Substitutions in a minibinder directed at a Sphingomonas ketosteroid isomerase-like protein

Target sequence: MNKLTNWTRGAAAGTMALLLMTAVPAQAADNPQVSAEIMALARAQWAAEIAGAPIAQQNASMAEDYTEFNGDFPTLLVGKAMAMRMGDVALNDKAMFSDMQNPRVQTYGDTAILTYNFAGLRRAADGKVAPSLAKSSRVYVKQNGKWMMVHANFATIDSGH

Starting binder sequence: MEKRSFGDFEDFEESPDDEAYKKVLREVFGEEVRRAAKELLEKKPNDPVLRRIVRSLDRILDE

Predicted complex (target, then binder):
């Protein structure tokens, strides 16, 4: 009687192989609607900045647990309240123009990552205007049907000005 | 990572226009922002960043 065929029943192995073949994680997809929504949120923030809107309006899409790296502080800013306070104190100038170049939005379900080359103009308190450059990353998570910014890295670049 | 030349700046893709942002830019600064950018460019006429900023402002404010 041949008993070796019982242990070669790879039913469990075949099931695991099938599961491995069907369990490939979803990759980021091009999502034009989400891309347009996320870029519009960034531009709405810049529009509110330029208009001199109240700080709460400028940060309406910022999550409460938001974190930020920027060129003005050597350490991570933690929390919406801290980010709003330090933004007010650190900015001795006024944004005149803000633009995103090479924008790309990577969407992973309810998470979206916006990356772009930032180029803008700022006017200092003494009236001097200079370009402002950064390699920028923003992370958004959909919370209660709304895209909220949970993290940003504003990696400033020396503009030579 | 390799350092890019001035030529690589022409590979930058512009973002789609945003009519709400354009409206606020025109209302708050109007021509002041374009003039300021062009004055900077006059001081450094070969600066690719300033050329790009002026090109974007010309498109936004003229359209």
């Amino acid at each position: 009687m041949n008993k070796l065929t019982n242990w070669t029943r790879g039913a469990a192995a075949g099931t695991m192989a099938l599961l491995l073949m069907t369990a490939v994680p979803a990759q980021a997809a091009d999502n034009p609607q989400v891309s347009a929504e996320i870029m519009a949120l960034a531009r709405a923030q810049w529009a509110a900045e330029i208009a001199g809107a109240p700080i709460a309006q400028q940060n309406a899409s910022m999550a409460e647990d938001y974190t930020e790296f920027n060129g003005d502080f050597p350490t991570l800013l933690v929390g919406k309240a801290m980010a709003m306070r330090m933004g007010d104190v650190a900015l001795n100038d006024k944004a005149m123009f803000s633009d995103m170049q090479n924008p790309r939005v990577q969407t992973y379900g309810d998470t979206a990552i916006l990356t772009y080359n930032f180029a803008g103009l700022r006017r200092a308190a003494d009236g001097k205007v200079a370009p402002s450059l950064a390699k920028s990353s923003r992370v958004y998570v959909k919370q209660n049907g709304k895209w909220m910014m949970v993290h940003a890295n504003f990696a400033t670049i020396d503009s030579g000005h | 990572m390799e350092k890019r030349s001035f030529g690589d700046f022409e590979d930058f893709e512009e973002s789609p226009d945003d009519e709400a942002y354009k409206k606020v830019l025109r209302e708050v600064f109007g021509e002041e922002v374009r003039r300021a950018a062009k004055e900077l460019l006059e001081k450094k006429p070969n600066d690719p960043v300033l050329r790009r900023i002026v090109r974007s402002l010309d498109r936004i404010l003229d359209e």

The site on the ketosteroid isomerase-like target spans a helix bearing Arg43, Trp46, Ala47 and Ile50, strands bearing Met96, Phe97, Leu121, Val129 and Pro131, and loops around Asn102 and His161. The 63-residue binder meets it with an N-terminal loop and three helices. All structures and changes in binding described here are computed, not measured. Substitutions are always in the binder, and each variant is compared with the template, the best design up to that point.

(1) Threonine in place of Val33 and glutamine in place of Leu50 are predicted to weaken binding greatly. Thr33, in helix 2, still meets target Met96, but Gln50, in helix 3, gives up leucine's packing against target Pro131 and His161. Both add polar groups at packing positions, a plausible cost. The starting design remains the template.

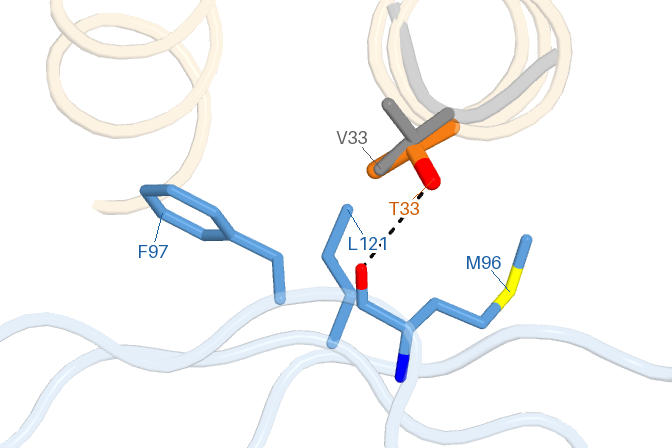
Threonine in place of Val33 near target Met96, Phe97 and Leu121, with the old side chain gray, the new one orange and target residues blue. Here and below, any dashes link polar atoms that lie close in one sampled model; the description keeps to bonds found in a majority of the models.

(2) With valine in place of Gly7 and tyrosine in place of Phe29, the variant is a better predicted binder. Tyr29, in helix 1, keeps the ring's contacts with target Ile50 and Met96 and adds a hydrogen bond to the backbone of target Ala95. Val7 only grazes target Asn102, so the new bond is the likelier explanation, though it is not tested alone. Both substitutions enter the template.

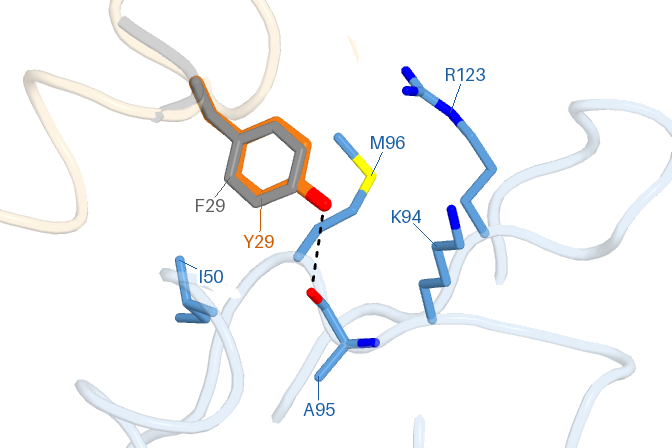
Tyrosine in place of Phe29, with target Ile50, Ala95 and Met96.

(3) Glutamate in place of Asp18, with phenylalanine in place of Val28, is expected to hurt badly. Loop residue 18 still rests against target Arg43, and the ring in helix 1 reaches target Ala51 as well as Ile50. These contacts do not explain the loss. Neither substitution is kept.

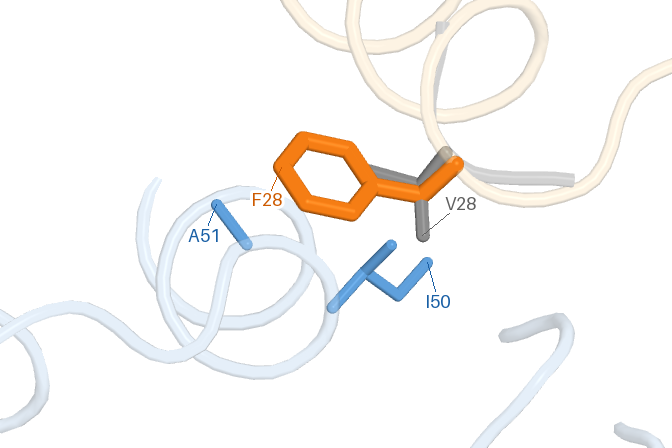
Phenylalanine in place of Val28, beside target Ile50 and Ala51.

(4) A variant with glycine in place of Phe12 and phenylalanine in place of Leu25 is inferior by the score. Glycine gives up the loop's ring contacts with target Gln101, Asn102 and Asn117, although binder Phe9 partly fills in. Phe25 adds target Ile50 to its contact with Phe97, while binder Tyr21 loses that ring, perhaps through crowding. The template stands.

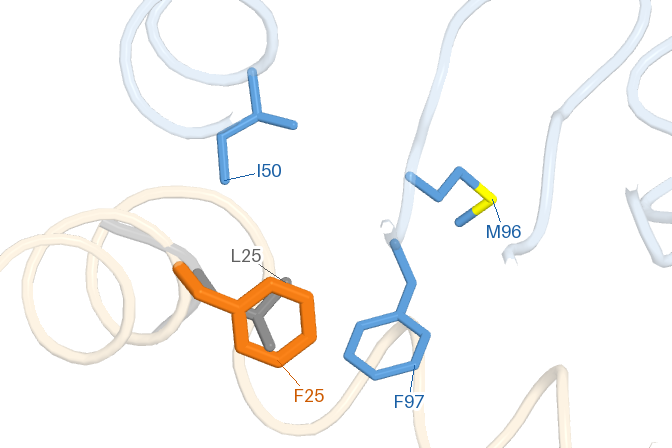
Phenylalanine in place of Leu25, among target Ile50, Met96 and Phe97.

(5) Valine in place of Tyr21 and glutamate in place of Leu40 give a far poorer predicted binder. No reliable pose emerges, so only the old contacts can be read. Tyr21 lies against target Arg43, Trp46, Ala47, Ile50 and Phe97 and hydrogen-bonds to the Ser98 backbone, a reach valine lacks. Glutamate would put a charge where leucine covers target Val129. Both are discarded.

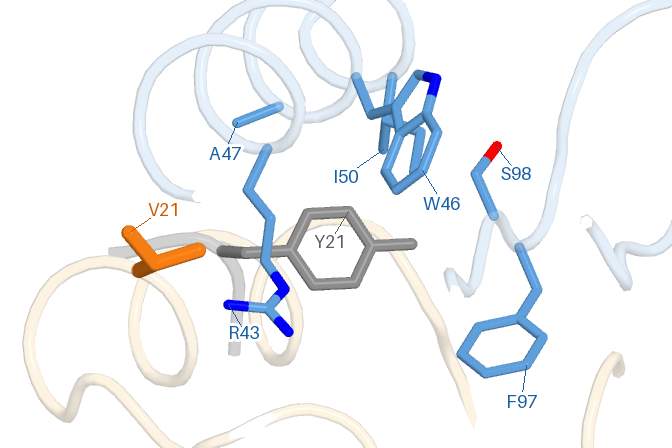
Valine in place of Tyr21, laid onto the earlier design's pose, with target Trp46, Ile50, Phe97 and Ser98.

(6) Isoleucine in place of Leu40 and glutamine in place of Leu57 are predicted to weaken binding sharply. Ile40 extends its contact from target Val129 to Ala130 and Pro131. Gln57 still touches target Phe97, but binder Tyr21 and Ser56 no longer do, suggesting that a polar amide unsettles the packing around this ring. The template is unchanged.

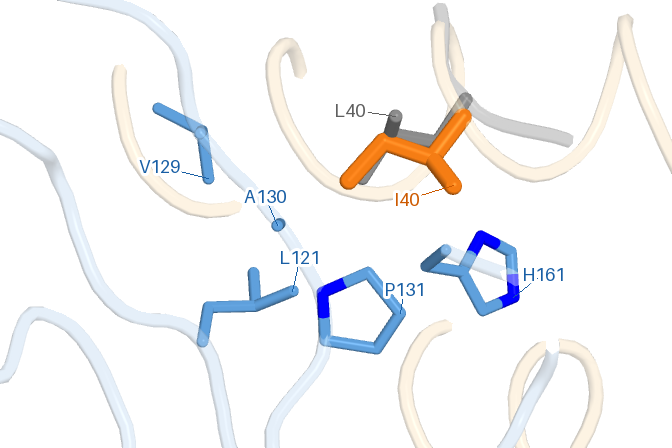
Isoleucine in place of Leu40, along target Val129, Ala130 and Pro131.

(7) The pairing of arginine in place of Phe12 with glutamate in place of Tyr29 is far inferior by the score. Arg12 finds no stable partner. Glu29 forms a salt bridge with target Lys94 but loses target Ile50 and the bond to Ala95, and binder Glu32 leaves target Met96. The ion pair apparently cannot make up for the two missing rings, and the variant is dropped.

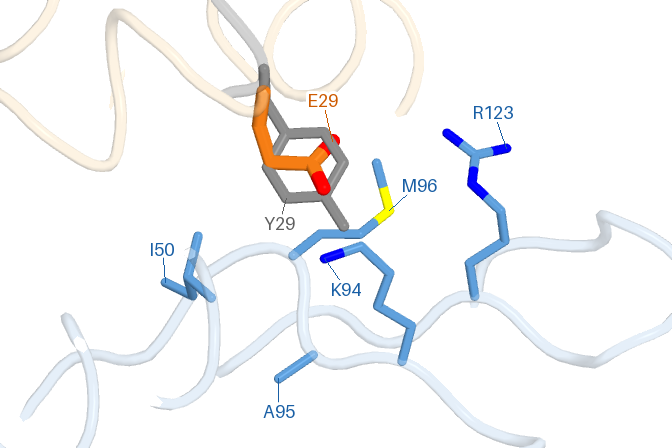
Glutamate in place of Tyr29, with target Ile50, Lys94, Ala95 and Met96.

(8) Glutamate in place of Asp18, now with phenylalanine in place of Leu57, is expected to hurt severely. The model settles on no trustworthy pose, leaving the fate of their contacts with target Arg43 and Phe97 unknown. Glu18 also occurs in variant 3, which casts suspicion on it without isolating it. Neither is retained.

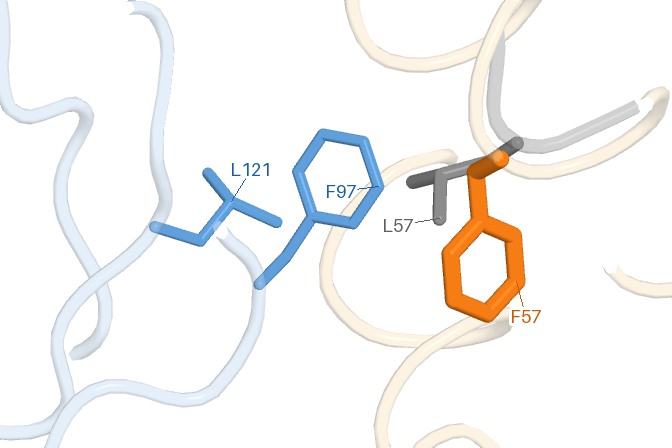
Phenylalanine in place of Leu57, with target Phe97 and Leu121.

(9) Asparagine in place of Leu50 and tyrosine in place of Ile60 leave predicted binding about the same. Asn50 only brushes target Pro131, whereas Tyr60, in helix 3, stays on target Phe97 and adds hydrogen bonds to Arg43 and Asp99. A loss and a gain may cancel, or both may matter little. The template stays.

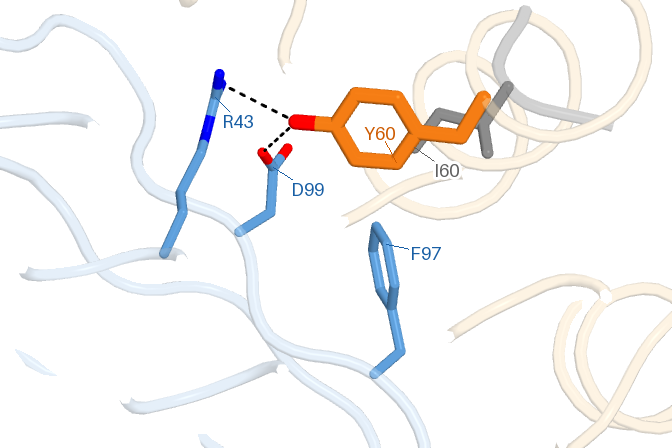
Tyrosine in place of Ile60, with target Arg43, Phe97 and Asp99.

(10) Lysine in place of Asp47 and methionine in place of Leu50 make a poorer predicted binder. Met50 preserves the contact with target Pro131. In the loop before helix 3, however, Lys47 loses aspartate's hydrogen bond to target His161, and binder Ser15 loses its bond to the backbone of target Met100. These losses may account for the result, and the pair is set aside.

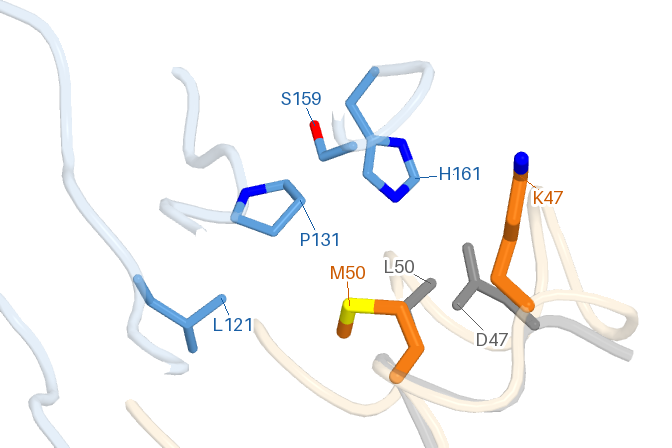
Methionine in place of Leu50 and lysine in place of Asp47, near target Pro131, Ser159 and His161.

(11) Lysine in place of Glu13 and proline in place of Asp17 are predicted to strengthen binding. Lys13 keeps the backbone pairing with target Asn102 and gains another bond to it, despite lying near the positive Arg104. Pro17 hardly touches the target but may stiffen the loop. Binder Ser15 trades its bond to target Met100 for a backbone bond to Arg43, while binder Pro16 and Asp18 lose packing. Both substitutions are carried forward.

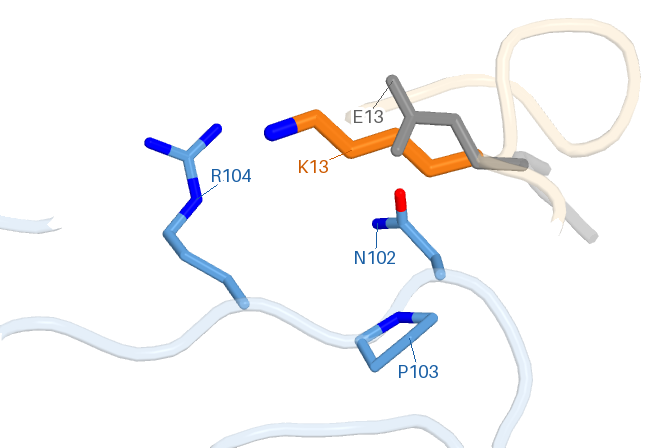
Lysine in place of Glu13, beside target Asn102, Pro103 and Arg104.

(12) Glutamate in place of Pro16, together with glutamine in place of Tyr21, is expected to hurt. The Glu16 backbone bonds to target Arg43 as that of binder Ser15 lets go. Gln21 preserves the hydrogen bond to target Ser98 but loses Trp46, Ala47, Ile50 and Phe97, suggesting that the bond is no replacement for the ring. The template is retained.

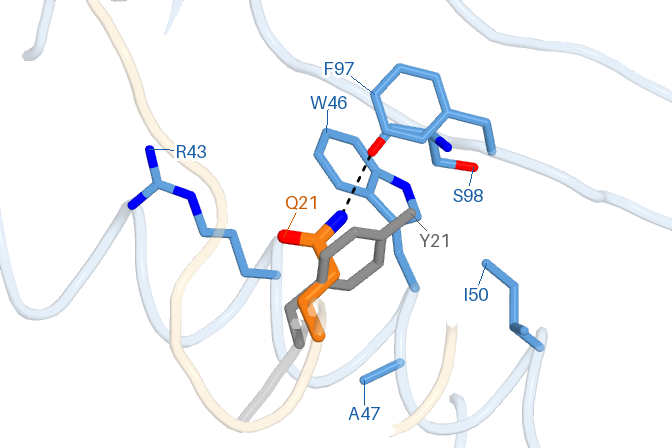
Glutamine in place of Tyr21, with target Arg43, Trp46, Phe97 and Ser98.

(13) With arginine in place of Lys13 and threonine in place of Ser56, the variant is superior by the score. Arg13 keeps the bonds to target Asn102 and packs against Arg104; flat guanidinium groups can stack despite their like charge. Thr56 exchanges a hydrogen bond to target Asp99 for packing on Phe97, which suits its added methyl group. Either could contribute, and both join the template.

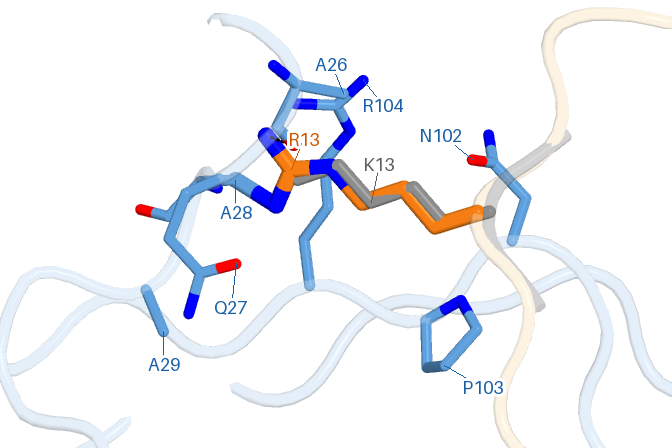
Arginine in place of Lys13, with target Asn102, Pro103 and Arg104.

(14) Phenylalanine in place of Arg13 and alanine in place of Val24 are predicted to weaken binding considerably. Phe13 loses the bonds to target Asn102 and the packing on Arg104. Ala24 still reaches target Ala47 but not Ile50 or Ala51. Both the loop and helix 1 thus seem less well anchored, and neither substitution is adopted.

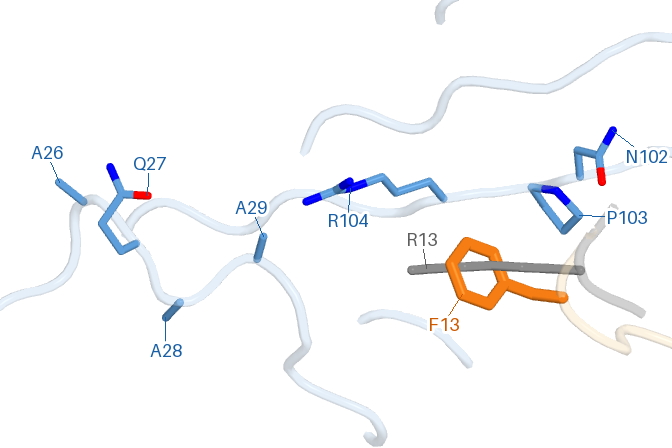
Phenylalanine in place of Arg13, near target Asn102, Pro103 and Arg104.

(15) A variant carrying serine in place of Ala36 and phenylalanine in place of Leu57 is a poorer predicted binder. The two positions keep their respective partners, target Val129 and Phe97. However, binder Tyr21 loses target Phe97 and binder Arg13 loses its backbone pairing with target Asn102, so the larger ring may shift the fit. The template holds.

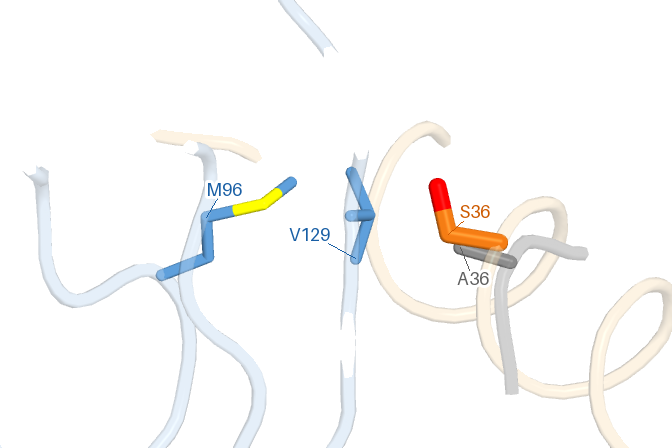
Serine in place of Ala36, with target Met96 and Val129.

(16) Histidine in place of Arg13 and glycine in place of Ser15 are expected to hurt greatly. His13 still pairs with the backbone of target Asn102 but leaves Arg104. Gly15 loses the hydrogen bonds to target Arg43 and most contact with Pro103, probably loosening the loop. Both are discarded.

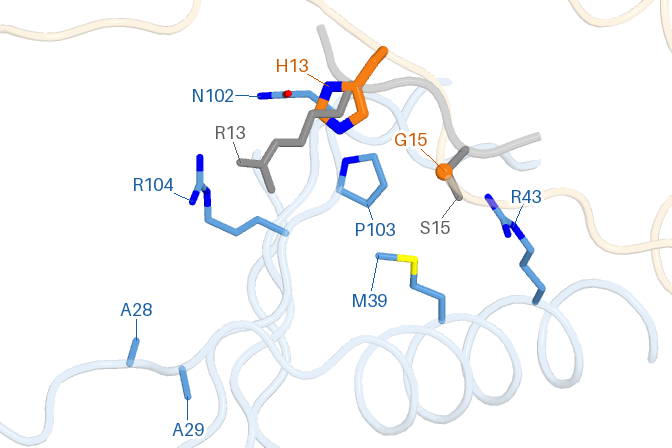
Histidine in place of Arg13 and glycine in place of Ser15, with target Arg43, Asn102, Pro103 and Arg104.

The best design is variant 13, which carries Val7, Arg13, Pro17, Tyr29 and Thr56. It is a far better predicted binder than the starting design, and its interface is modelled with confidence.

Final binder sequence: MEKRSFVDFEDFRESPPDEAYKKVLREVYGEEVRRAAKELLEKKPNDPVLRRIVRTLDRILDE

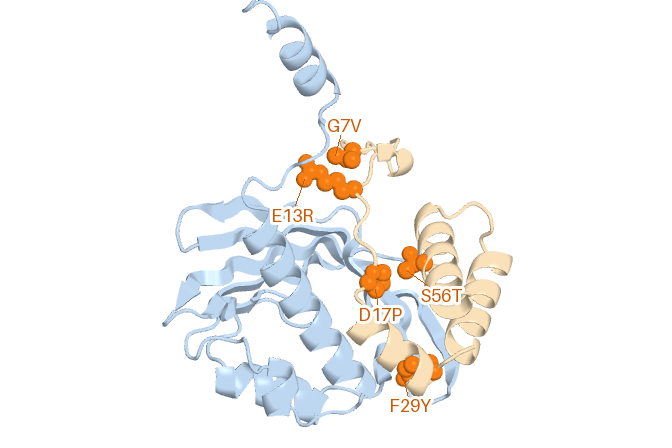
The final complex, with the target pale blue, the binder pale orange and side chains that differ from the start as orange spheres.

Because substitutions come in pairs, preferences at single positions are inferences. The predictions favor a nonpolar cover for target Ile50, Met96 and Phe97, supplied by binder Tyr21, Val24, Leu25, Val28, Tyr29, Val33, Ile53, Thr56 and Leu57. Tyrosine suits positions 21 and 29, where it both packs and bonds to the target backbone. Binder Ala36 and Leu40 extend the cover to target Val129. In the binder's loop, the predictions favor an aromatic ring at 12, a long basic side chain at 13 with its backbone paired to target Asn102, and serine at 15 bonded to target Arg43. They disfavor variants that shrink the side chains at 12, 15, 21 or 24, put charge at 29 or 40, introduce glutamine at 57, lengthen Asp18, or replace the aliphatic residues at 25, 28 or 57 with phenylalanine.